# Tuning a nanobody against a Lysinibacillus EF-hand domain-containing protein

The target is an EF-hand domain-containing protein from Lysinibacillus, possibly just one domain of it.

Target sequence: MRLTKGISGFDSDHLIEQDMRSFQSMVYHLVTSEQRAKALQFINQPHFVYMQAVIQLEDERLTILHHRLMPYIAFAKFDEDRSRFLTKDHLHKYFPMRKCLTADTLNTLLTRDKELHSLSEVEWKYISHFDSKTLGDVIFNYWD

Starting nanobody: EVQLVESGGGLVQAGGSLRLSCVASGIKSGLKNMAWYRQPPGNERDWVATITRRFKYYADSVKGRFTVSRDNAKNTLYLQMNSLEPEDTATYYCWDDNRQIWGQGTLVTVSS

The site combines a strand surface (Gln41, Ile43, Gln52, Arg61, Thr63) with loops bearing Gln45 to Phe48, Phe78, the acidic run Asp79 to Asp81, and Tyr142 to Asp144. Numbering is sequential along each chain, with no antibody scheme.

None of these binders was made or assayed, so every structure and outcome is a prediction. Each variant is built on the best design so far, the incumbent, and compared with it.

## 1. Arg99Lys

The binder's Arg99, in CDR3, rests against the target's Glu80. Lysine is predicted to be harmless, and the starting design stays. Lys99 keeps that contact and adds a salt bridge to Asp81, which apparently earns little.

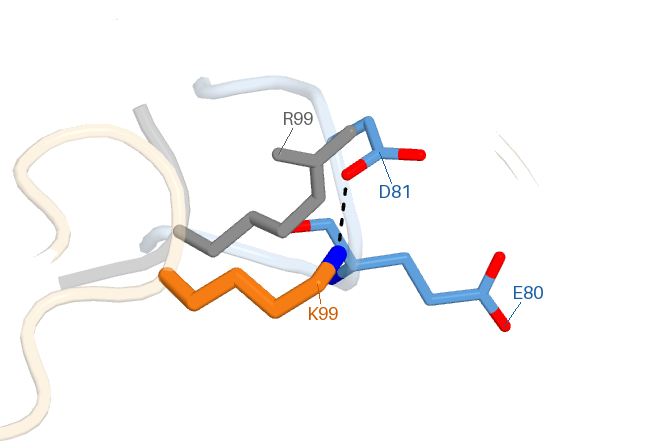
Arg99Lys near the target's Glu80 and Asp81, with the old side chain gray, the new one orange and target residues blue. Only one of the repeated predictions is pictured each time, with dashes for its possible hydrogen bonds; the text counts only contacts that most of the models share.

## 2. Gln100Asp

Gln100, also in CDR3, hydrogen-bonds to the target's Gln52 and Thr63, makes a backbone hydrogen bond with Arg61 and lies against Phe78. The mutation is predicted to be harmful and is dropped. The variant has no reliable placement, perhaps because aspartate is shorter and cannot donate hydrogen bonds from its side chain.

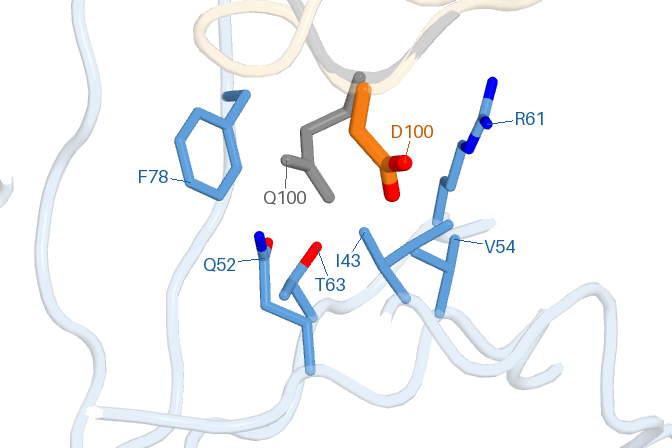
Gln100Asp laid onto the earlier pose, near the target's Gln52, Arg61, Thr63 and Phe78.

## 3. Thr52His + Asp97Val + Arg99His

Thr52 in CDR2 touches the target's Asp144. In CDR3, Asp97 hydrogen-bonds to the target's Gln45 and Gln52 and contacts Phe48, while Arg99 meets Glu80. Together the mutations are predicted to be harmful and are discarded. The binding mode becomes uncertain. Valine cannot make aspartate's hydrogen bonds, but any of the three changes could be responsible.

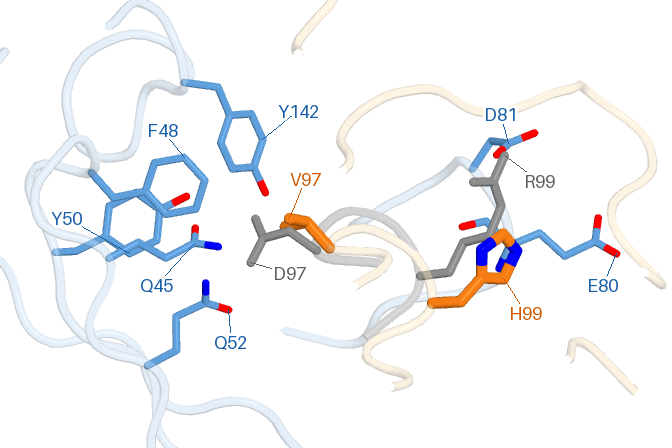
Asp97Val and Arg99His near the target's Gln45, Phe48, Gln52 and Glu80.

## 4. Lys28Arg + Tyr57Trp + Arg99Ile

Lys28 in CDR1 and Arg99 both touch the target's Glu80, and Tyr57 in CDR2 lies against its His47. This combination is predicted to be helpful and becomes the incumbent.

Arg28 forms salt bridges with Glu80 and Asp81, Trp57 presents a broader ring to His47, and Ile99 contacts Asp79 as well as Glu80. The binder's Gln100 also settles against the target's Thr63. Charge pairing or closer packing could explain the gain, but no single mutation can be credited.

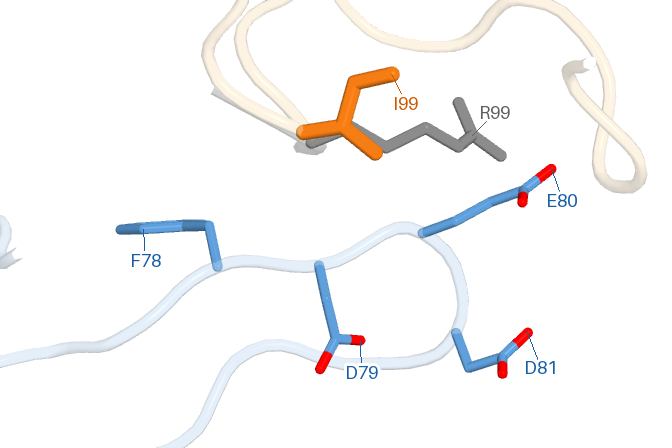
Arg99Ile beside the target's Phe78, Asp79, Glu80 and Asp81.

## 5. Arg28Tyr + Ser29Tyr + Phe55Leu

In CDR1, Arg28 pairs with the target's Glu80 and Asp81, and Ser29 grazes Glu80. Phe55 in CDR2 rests on the target's Asp144. The set is predicted to be harmless, and the incumbent stands. Tyr28 has no lasting contact, Tyr29 still grazes Glu80, and Leu55 just brushes the target's Trp143. The salt bridges seem dispensable, although a new contact between the binder's Trp47 and the target's His47 may compensate.

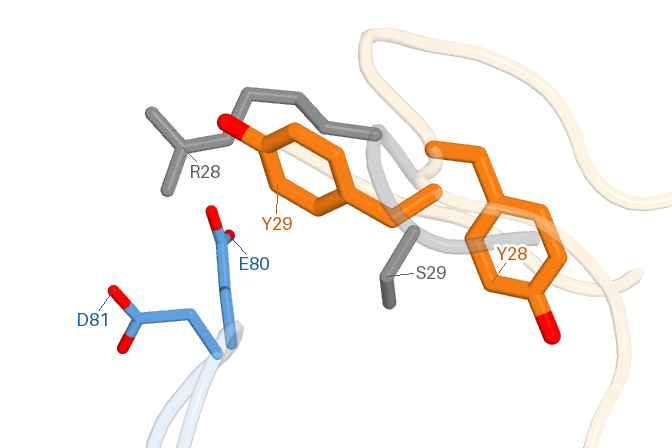
Arg28Tyr and Ser29Tyr near the target's Glu80 and Asp81.

## 6. Ile27Phe + Arg28Met + Phe55Trp

Ile27 in CDR1 skims the target's Glu80, Arg28 makes its salt bridges, and Phe55 touches Asp144. The variant is predicted to be harmful and is set aside. Phe27 has no steady partner, Met28 only grazes Asp81, and Trp55 stays on Asp144. The binder's Gln100 no longer packs against Thr63. Since variant 5 gave up the same salt bridges without penalty, their loss alone is a poor explanation.

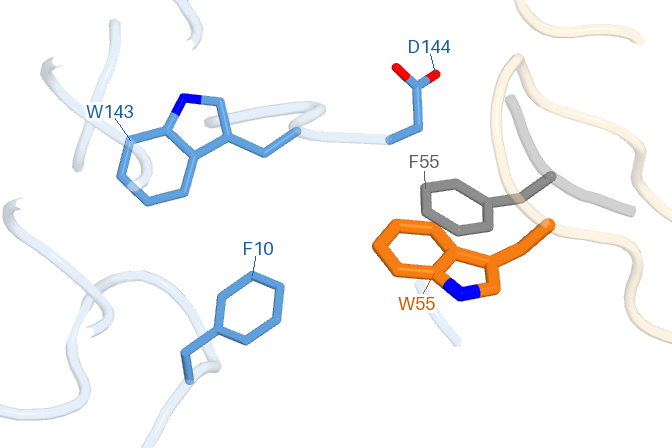
Phe55Trp near the target's Phe10, Trp143 and Asp144.

## 7. Arg28Lys

This reversion replaces the arginine paired with the target's Glu80 and Asp81. It is predicted to be harmless, and the incumbent keeps Arg28. Lys28 hardly reaches Glu80. Elsewhere, the binder's Trp47 gains contact with His47 and its Phe55 leaves Asp144. The gain in variant 4 therefore probably comes from position 57, position 99 or both.

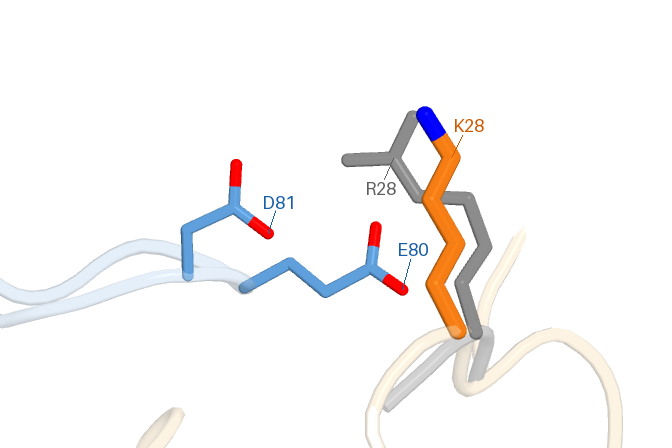
Arg28Lys beside the target's Glu80 and Asp81.

## 8. Trp57Leu

The binder's Trp57 lies against the target's His47. Leucine is predicted to be very harmful and is rejected. No dependable complex emerges. Tyrosine and tryptophan both support this contact, suggesting that it needs a flat aromatic face and that hydrophobicity alone is insufficient.

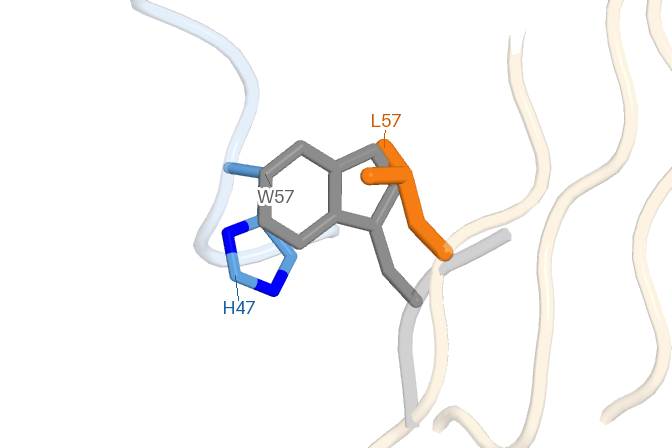
Trp57Leu next to the target's His47.

## 9. Gln100Leu

The binder's Gln100 hydrogen-bonds to the target's Gln52, Thr63 and Arg61, and nestles against Thr63 and Phe78. This substitution is predicted to be severely harmful, so glutamine stays. The nanobody cannot be placed with confidence. Leucine offers bulk but no side-chain hydrogen bonds, and with the aspartate result this points to a need for both reach and an amide.

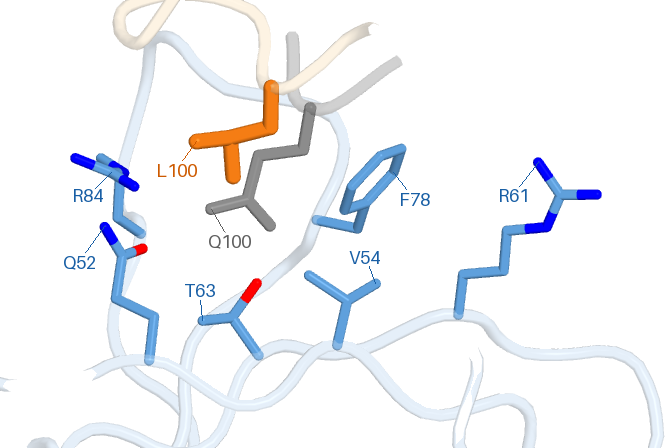
Gln100Leu among the target's Gln52, Arg61, Thr63 and Phe78.

## 10. Arg54Tyr + Asp97Asn + Gln100Arg

Arg54 in CDR2 touches the target's Asp144 and hydrogen-bonds to its backbone. Asp97 bonds to the target's Gln45 and Gln52, and Gln100 holds its network around Thr63. The trio is predicted to be strongly harmful and is not kept. Its pose is unresolved. Given the earlier results, replacing Gln100 is the leading suspect, though the effects cannot be separated.

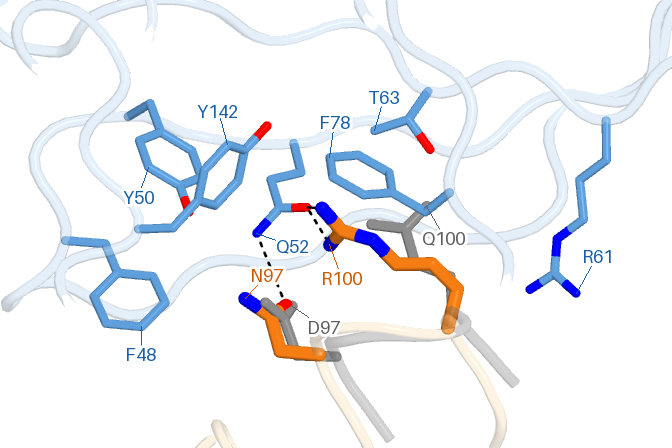
Gln100Arg and Asp97Asn near the target's Phe48, Gln52, Arg61, Thr63 and Phe78.

## 11. Thr52Ile

The binder's Thr52 touches the target's Asp144. Isoleucine is predicted to be helpful, giving a new incumbent. Ile52 sits against the target's Phe48 and Tyr142, whose rings plausibly suit a larger, nonpolar side chain.

Its neighbors adjust too. The binder's Trp47 gains contacts with Gln45 and His47, Thr50 gains a hydrogen bond to His47, and Phe55 leaves Asp144.

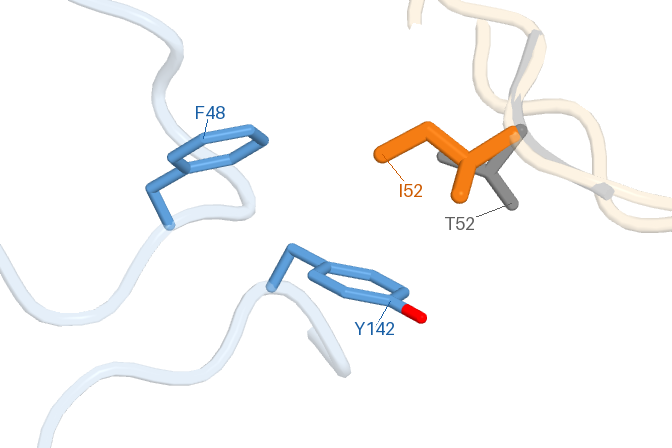
Thr52Ile with the old binder laid onto the new pose, beside the target's Phe48 and Tyr142.

## 12. Thr50Ile

Thr50 in CDR2 hydrogen-bonds to the target's Gln45 and His47 and rests against the latter. Here isoleucine is predicted to be very harmful, and threonine remains. No trustworthy pose results. The swap removes a hydroxyl and adds bulk, either of which could upset this polar spot.

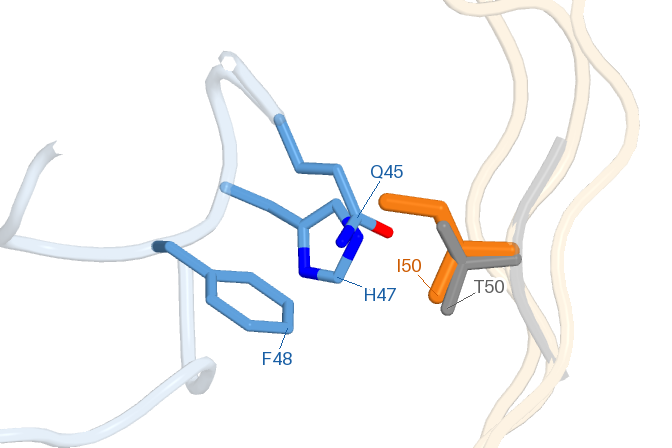
Thr50Ile laid onto the earlier pose, near the target's Gln45, His47 and Phe48.

## 13. Ile27Ser

The binder's Ile27 only skims the target's Glu80. Serine is predicted to be harmless, leaving the incumbent in place. Ser27 makes no persistent contact, so this position probably contributes little.

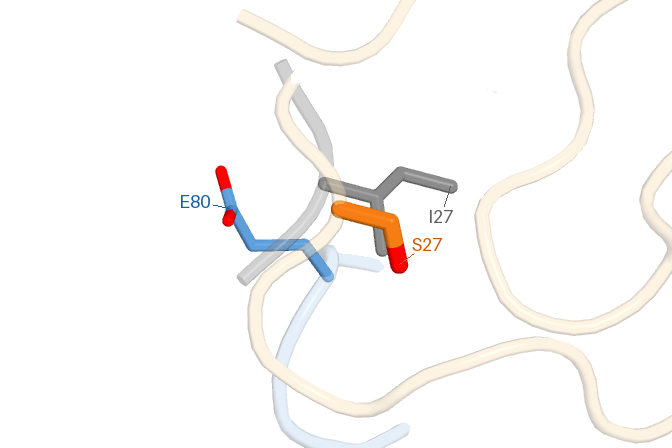
Ile27Ser near the target's Glu80.

## 14. Asp97Asn

The binder's Asp97 now hydrogen-bonds only to the target's Gln52. On its own, asparagine is predicted to be helpful, and the variant takes over as incumbent.

Asn97 keeps that bond, while the binder's Ile99 loses contact with Asp79, so the contacts do not explain the gain. A neutral amide may be easier to bury than a carboxylate. The result also suggests that the other mutations caused the loss in variant 10, although the background differs.

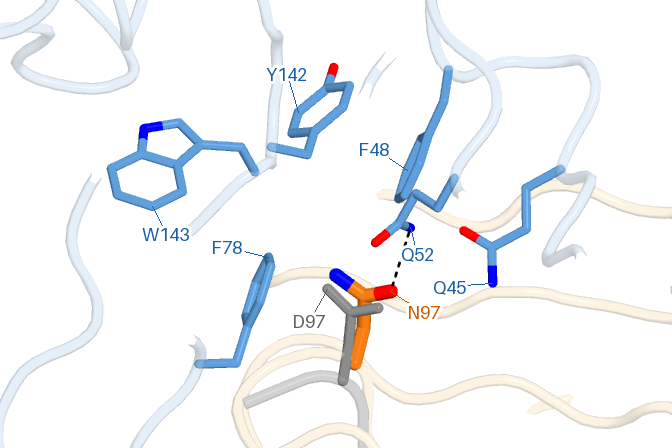
Asp97Asn near the target's Gln45, Phe48, Gln52 and Tyr142.

## 15. Gly26Asp + Trp57Ser + Gln100Phe

Gly26 in CDR1 brushes the target's Glu80, Trp57 contacts His47 and Tyr142, and Gln100 bonds to Gln52, Thr63 and Arg61. These mutations are predicted to be highly harmful and are dropped. The docking becomes unreliable. Both the ring at 57 and the amide at 100 already look important, but the blame cannot be divided.

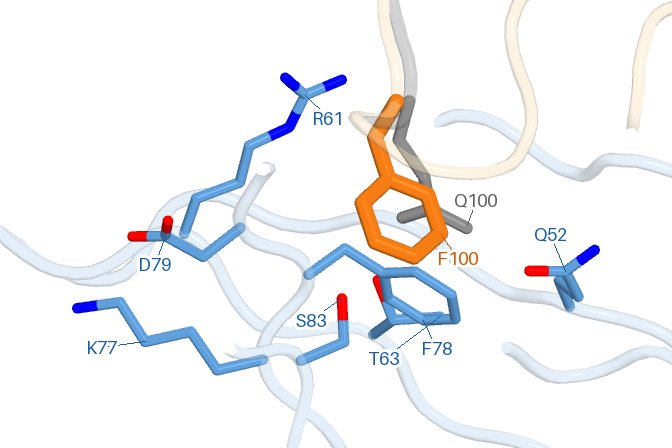
Gln100Phe laid onto the earlier pose, near the target's Gln52, Arg61, Thr63 and Phe78.

## What the target wants

The best design is variant 14, carrying Lys28Arg + Thr52Ile + Tyr57Trp + Asp97Asn + Arg99Ile. It is predicted to bind far better than the start, with moderate confidence in the modelled interface.

Final nanobody: EVQLVESGGGLVQAGGSLRLSCVASGIRSGLKNMAWYRQPPGNERDWVATIIRRFKWYADSVKGRFTVSRDNAKNTLYLQMNSLEPEDTATYYCWDNNIQIWGQGTLVTVSS

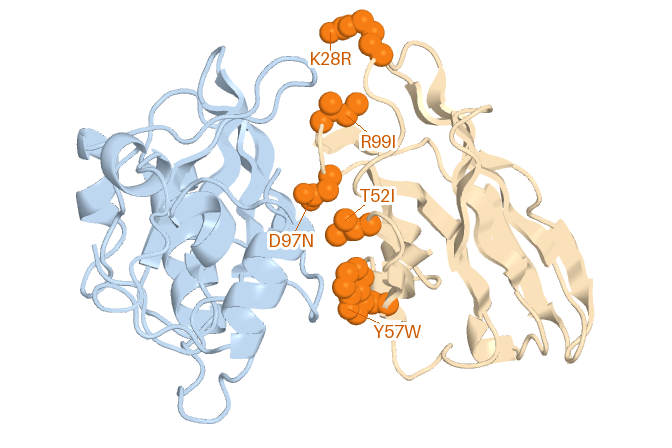
The final complex, with the target pale blue, the binder pale orange and the side chains that differ from the start as orange spheres.

In CDR3, the predictions favor Gln100 against the target's Gln52, Arg61, Thr63 and Phe78, with a neutral Asn97 also bonding to Gln52. In CDR2, they favor a small, polar Thr50 by the target's His47, a nonpolar Ile52 against Phe48 and Tyr142, and an aromatic residue at 57 against His47 and Tyr142.

The binder's Tyr37, Trp47, Trp95 and Trp102 meet the target between Gln41 and His47, and its Arg53 to Phe55 reach the helical His129 and Phe130. None of these was tested alone.

Binder positions 27 to 29 and 99, facing the target's acidic loop, appear more tolerant, and salt bridges there bring no clear predicted benefit. The changes to avoid are replacing Gln100, removing the ring at 57 and putting a bulkier, nonpolar residue at 50.